A tryptophan sits among the strands of the target's binding site, in a largely hydrophobic surface edged by polar residues. The target is an outer-membrane lipoprotein carrier protein from Betaproteobacteria, and the design is a 77-residue minibinder. All structures and binding outcomes here come from prediction, with no experimental measurement.

Target sequence: MKPLFPMLTAAAIAAGLAAPAQASAVAQLKAFVSGSKTLSADFNQTVTNKGKREEASGRLEIARPGKFRWEYTKPYAQLIVGDGKTLWIYDQDLAQVTRKAQGAALGSSPAALLAGNNEIERSYKLNEAGKQGDLEWLAASPKKQDNTFSAIRMGFKNNVLVEMQLTDSFGNDTRIVFSQQRQNAALPPARFAFAPPKGVDVVSGD

Starting binder: MDFFLILKKADSDSEIKDVVELFYESEFDKISSFLRGFLGDGDDSFLAPLLFLLIFSSSNLQFMSGVREVRRRRRRR

In silico complex, binder last:
Amino acid sequence: MKPLFPMLTAAAIAAGLAAPAQASAVAQLKAFVSGSKTLSADFNQTVTNKGKREEASGRLEIARPGKFRWEYTKPYAQLIVGDGKTLWIYDQDLAQVTRKAQGAALGSSPAALLAGNNEIERSYKLNEAGKQGDLEWLAASPKKQDNTFSAIRMGFKNNVLVEMQLTDSFGNDTRIVFSQQRQNAALPPARFAFAPPKGVDVVSGD
Amino acid sequence: MDFFLILKKADSDSEIKDVVELFYESEFDKISSFLRGFLGDGDDSFLAPLLFLLIFSSSNLQFMSGVREVRRRRRRR
């Protein structure tokens, strides 16, 4: 007579625990650039220099080709609009609008990015910087010495840009964190059409 | 150029506006040169506006903080 009950052995439960690998940050940058026609997001910005910290927040909107709207709401009201032709900076507290030709300020080549990594790497070196928290990071540095910047860093999750960082040669560390990101939602063309308000000074930086 | 030092010498809102214009022109030229070297030619890159805004916002936040401080000090006089 055998009073033994069969014992449950959990010997084969080790399978199925591997998490899917995230794409590299450079691969995510390429997918982000090639897959985006519009972007909208809230942003929070921090600038730190020698222990002094300043914050700002607002909203970003971008639409291909060459249209963008960057709006500070805190700590001051400033609006920066690229309408595809003209760059506008509106300083509400100063009642002043500055305008410049946009093409000279925003030279870029989306065809170079689509042709592969070689166009980006001709001017800057992109390096994988690994995972930090939930983000995959890249670092971009100029191949030639630049007196303005030491490094640009970009953090991605699921092919979405979440954070940008800049370290400049003056000891400033800038961090911009995006939230409420929406890619490829329709954005009304009026968002990118700027006309100076009545009664403000309009200056040209041409 | 040290725009904060120049800003501290401004004695009127008109002079503050002039310093702001000079600051934007200086920053615009530097960032424009950087973007041409970073991305090459073209103005249709989705990345170019983001890089412009990152770089501009870095110096702009500190400069505009200085503008607010100088205006505040003038009002107390």

Each variant is made from, and compared with, the best design so far, called the parent sequence. Changed residues belong to the binder, and the partners they contact belong to the target.

## Position 42

Changing glycine 42 to asparagine leaves predicted affinity about level. This loop position grazes the target's Ser109 before and Arg122 after, so the added amide apparently finds little to hold. The parent sequence stays.

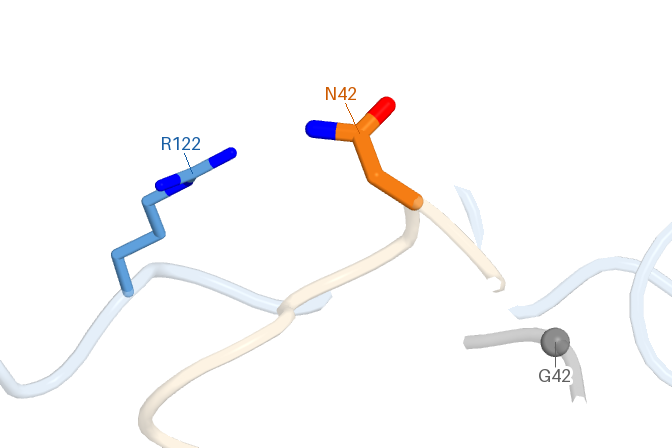
Glycine 42 to asparagine near target Arg122, with the old residue gray, the new one orange and the target blue. In every panel, a dashed line is a polar contact in that particular model; the text follows the consensus of the predictions, so the two can differ.

## Positions 17, 48 and 67

Lysine 17 to valine, alanine 48 to glutamate and valine 67 to proline together give a poorer predicted binder, and are dropped. Lys17, in helix 2, forms a salt bridge with the target's Asp201, hydrogen-bonds to the Leu94 backbone and lies against Leu94 and Gln96. None of the new residues holds a steady contact, and the pose shifts. The lost charge may matter, but so may a proline within helix 3 or a carboxylate near the target's Leu106.

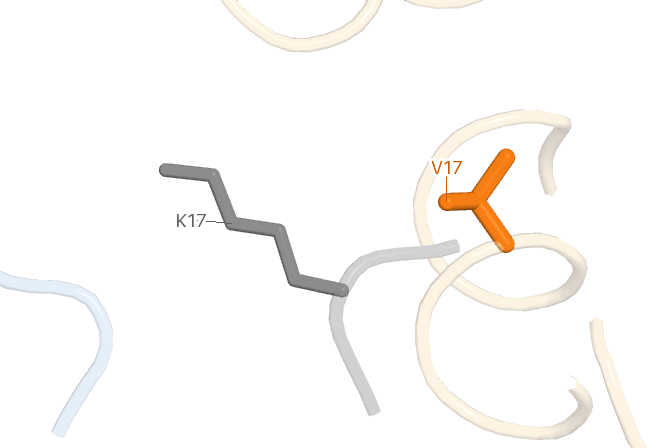
Lysine 17 to valine, with the old binder overlaid on the new pose and no target residue near enough to draw.

## Positions 17, 47 and 50

With lysine 17 to methionine, leucine 47 to methionine and leucine 50 to alanine, the modelled interface deteriorates. Met17 retains only Gln96. In helix 3, Met47 keeps Leu29 and trades Met154 for Phe32 and Val33. Leu50 nestles among Phe32, Ile62, Leu161 and Met164, whereas alanine reaches just Met164. An underfilled pocket and a missing salt bridge are both plausible causes, and the parent sequence stands.

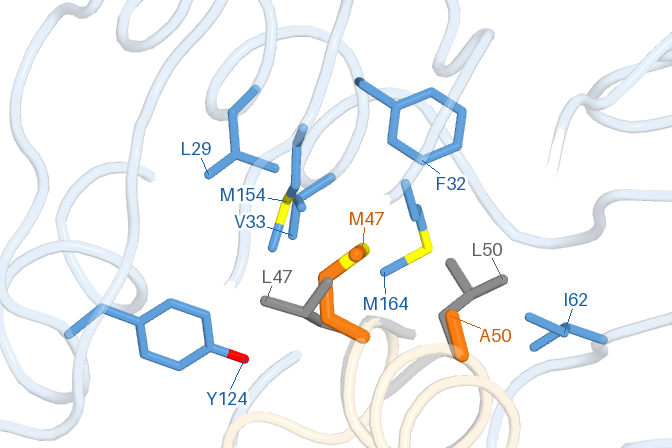
Leucine 50 to alanine and leucine 47 to methionine, among target Leu29, Phe32, Ile62, Met154 and Met164.

## Positions 46, 52 and 68

A variant combining phenylalanine 46 to leucine, phenylalanine 52 to leucine and arginine 68 to glutamine scores much like the parent sequence, which remains. Leu46 keeps Phe32, Ser36 and Ile62 but gives up Thr38, Leu39 and Arg64. Leu52 exchanges Leu87 for Phe68 and Trp70, while Gln68 leaves Tyr76 to hydrogen-bond with Asp93. The hydrophobic surface seems to accept aliphatic groups in place of these rings.

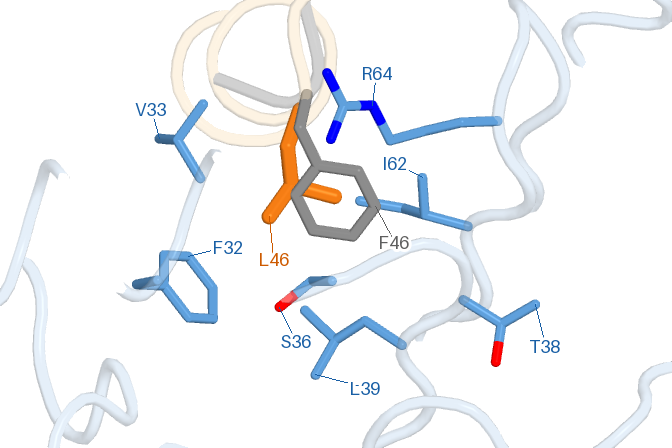
Phenylalanine 46 to leucine beside target Phe32, Ser36, Ile62 and Arg64.

## Position 24

When tyrosine 24 changes to glycine, predicted affinity falls. The tyrosine, in helix 2, rests against the target's Ile89, Asp91 and Thr98 and hydrogen-bonds to Gln78 and Asp91, pairing a ring and a hydroxyl with a patch of mixed character. Glycine loses all of this and may also loosen the helix. The tyrosine is retained.

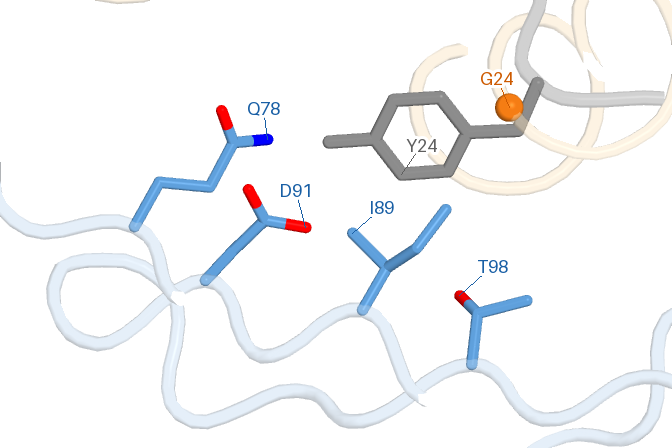
Tyrosine 24 to glycine, with target Gln78, Ile89, Asp91 and Thr98.

## Positions 38, 49 and 61

Phenylalanine 38 to tyrosine, proline 49 to valine and leucine 61 to tyrosine leave the score essentially unchanged. Tyr38 loses the target's Tyr124 and Ala140, and Tyr61 keeps only Ala56 from the leucine's broad footprint. Val49 adds Ile62 to the existing Phe68 contact. Gains may offset losses, but the variant is not carried forward.

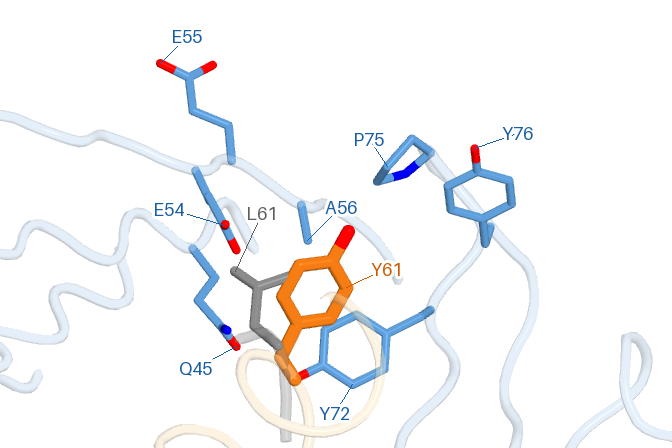
Leucine 61 to tyrosine near target Glu54, Glu55, Ala56 and Tyr76.

## Position 30

The change of lysine 30 to proline has no clear effect on predicted binding and is not kept. Lysine only brushes the target's Thr148, and proline has no steady partner. Proline often disrupts helices, yet the model tolerates it here in helix 2.

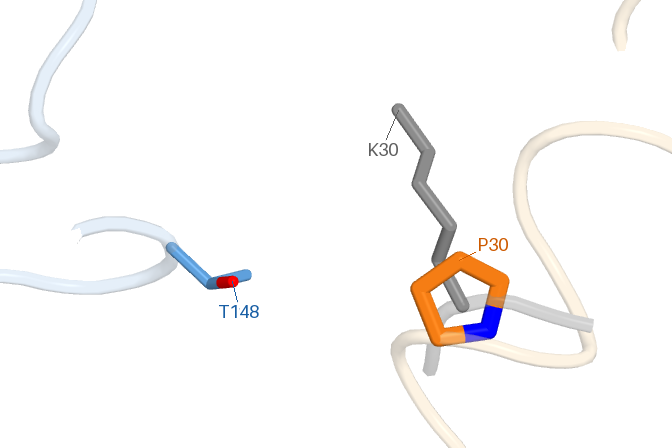
Lysine 30 to proline beside target Thr148.

## Positions 30, 41 and 55

Combining lysine 30 to proline with aspartate 41 to glutamate and isoleucine 55 to valine yields a comparable predicted binder. Pro30 again lacks a partner, the longer Glu41 skims Leu114, Glu119 and Ile120 from its loop, and Val55 preserves the Phe149 contact. These positions alter little at the interface, and the parent sequence holds.

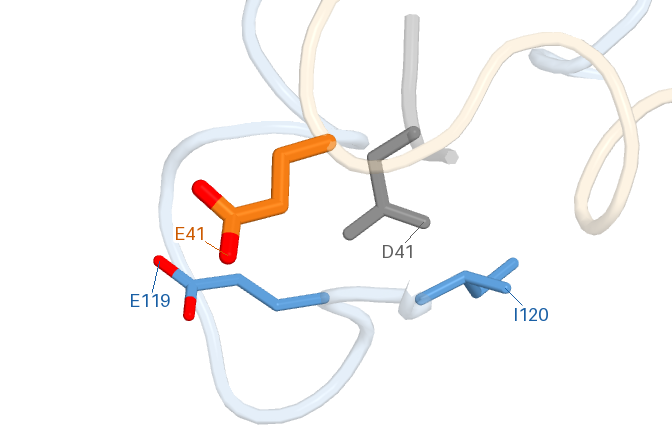
Aspartate 41 to glutamate near target Glu119 and Ile120, with the old binder overlaid on the new pose.

## Position 17

After lysine 17 to arginine, predicted affinity is much the same. Arginine maintains the Asp201 salt bridge, the hydrogen bond to the Leu94 backbone and the Gln96 contact, though it no longer packs against Leu94. Either long, positive side chain appears to suit this spot, and lysine stays.

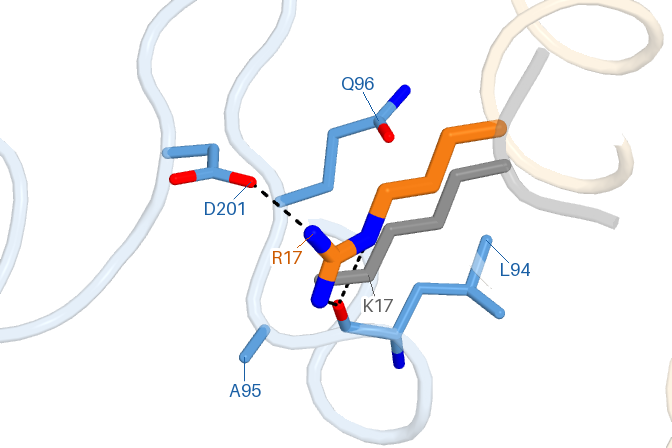
Lysine 17 to arginine, with target Leu94, Gln96 and Asp201.

## Positions 41, 61 and 62

Aspartate 41 to leucine, leucine 61 to glutamine and glutamine 62 to lysine produce a variant on a par with the parent sequence by the score. Leu41 finds the target's Leu126, and Gln61 hydrogen-bonds to Gln45 and the backbone of Glu54 and Glu55. Lys62, however, forfeits Val47 and the hydrogen bond to Asn172. The exchanges may cancel, and none is adopted.

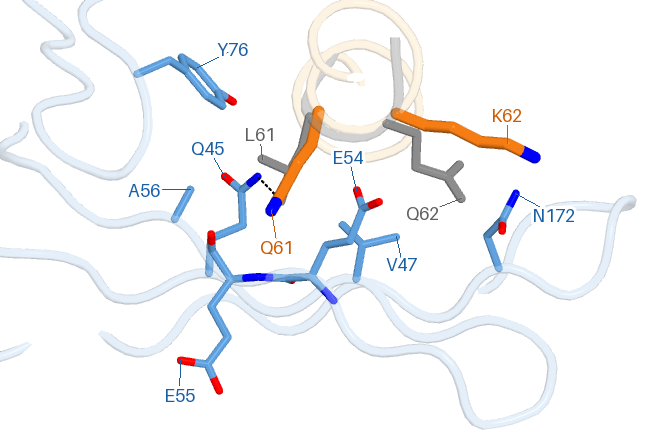
Leucine 61 to glutamine and glutamine 62 to lysine, near target Gln45, Val47, Glu54 and Asn172.

## Position 25

Changing glutamate 25 to methionine makes a better predicted binder. From helix 2, glutamate hardly reaches the target's Lys100 and Gly205, whereas methionine settles against both. A flexible nonpolar chain can cover a lysine's hydrocarbon stem, which probably offers more here than a loosely placed opposite charge. This variant becomes the parent sequence.

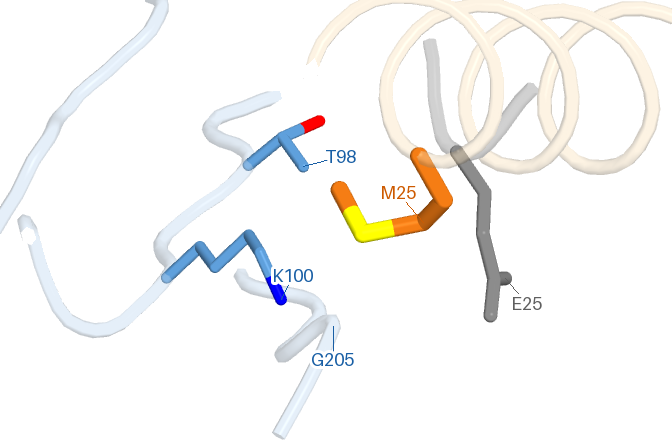
Glutamate 25 to methionine beside target Thr98, Lys100 and Gly205.

## Position 37

On the Met25 background, glycine 37 to arginine leaves the modelled interface about as good as before. Glycine's backbone hydrogen bond with the target's Ser123 gives way to packing on that residue and a salt bridge with Asp146. The trade seems even, and glycine remains.

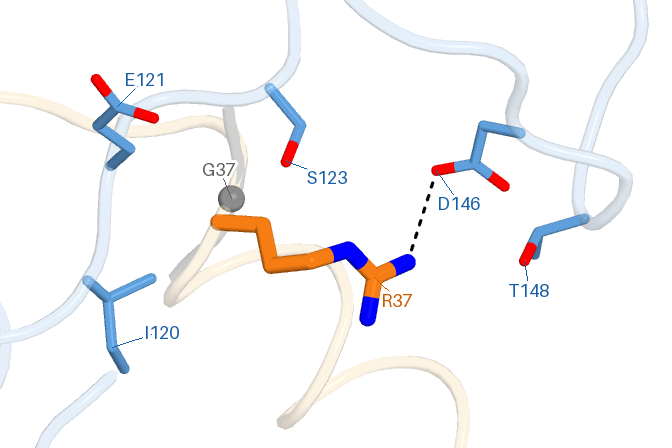
Glycine 37 to arginine, with target Ser123 and Asp146.

## Position 38

Predicted affinity holds steady with phenylalanine 38 to leucine. The smaller side chain keeps the target's Tyr124 but loses Leu126 and Ala140, suggesting that full coverage of this patch is dispensable. The change is set aside.

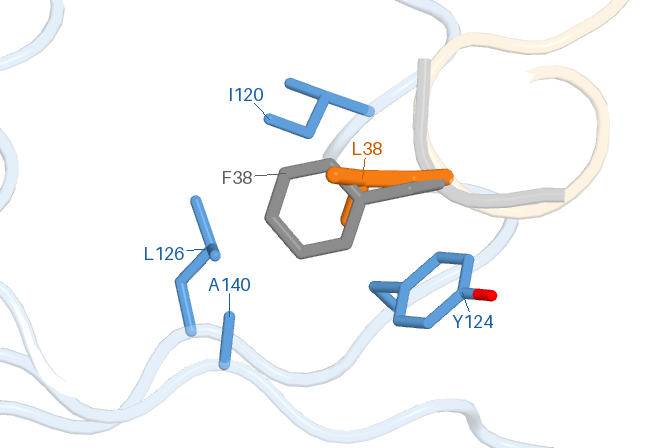
Phenylalanine 38 to leucine near target Tyr124, Leu126 and Ala140.

## Position 61

Leucine 61 to glutamate is neither superior nor inferior by the score. Glutamate still lies against the target's Val47 and Glu54 and gains a hydrogen bond to Tyr76, perhaps offsetting the like charge of Glu54. As with tyrosine and glutamine, the position appears permissive. Leucine stays.

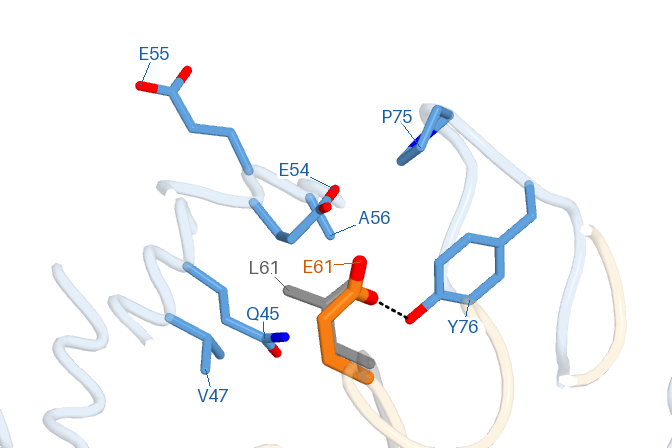
Leucine 61 to glutamate, with target Val47, Glu54 and Tyr76.

## Positions 46, 49 and 55

With phenylalanine 46 to leucine, proline 49 to isoleucine and isoleucine 55 to alanine, the modelled interface improves. Leu46 makes a more compact contact, with Phe32, Val33 and Ile62. Ile49 adds Gly66 to Ile62 and Phe68, and Ala55 still meets Phe149. Replacing proline may steady helix 3, although Val49 and Leu46 each appeared earlier in variants with no net gain. No single change can be credited, and all are kept.

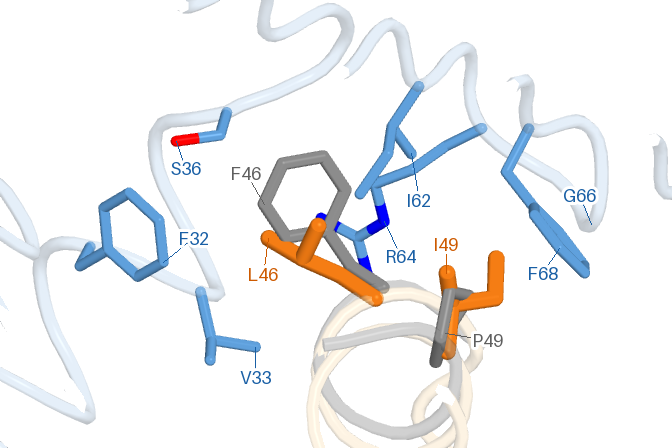
Phenylalanine 46 to leucine and proline 49 to isoleucine, among target Phe32, Val33, Ile62, Gly66 and Phe68.

## What the target wants

The best design carries Met25, Leu46, Ile49 and Ala55. It is a far better predicted binder than the start, with a confidently modelled interface.

Best sequence: MDFFLILKKADSDSEIKDVVELFYMSEFDKISSFLRGFLGDGDDSLLAILLFLLAFSSSNLQFMSGVREVRRRRRRR

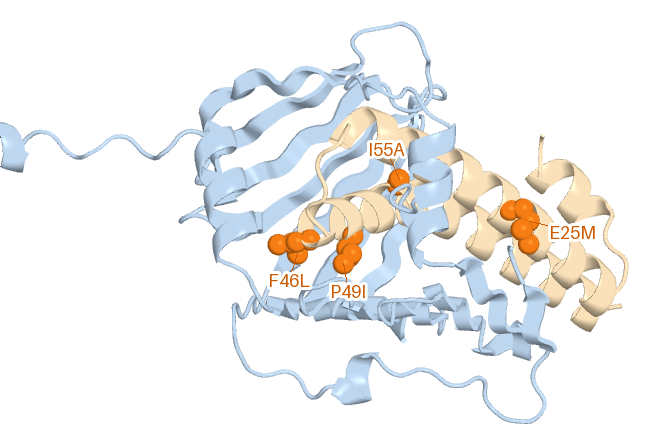
The final complex, with the target pale blue, the binder pale orange and the changed side chains as orange spheres.

The predictions favor a nonpolar face on binder helix 3, where Leu46, Ile49, Leu50, Phe52, Leu53 and Leu54 cover the target's Phe32, Ile62, Phe68, Trp70, Leu106 and Met164. On helix 2, they favor tyrosine at 24 to meet Gln78 and Asp91, lysine or arginine at 17 opposite Asp201, and methionine over glutamate at 25, although the best design retains its Gly205 contact without Lys100. Binder positions 30, 37, 38, 41, 42 and 61 tolerate the alternatives tried, and 55 can be small.

The clearest change to avoid is glycine at 24. Removing the charge at 17, shrinking Leu50, and placing glutamate at 48 or proline at 67 also warrant caution, though each accompanies a fall in predicted affinity only in combination with other changes.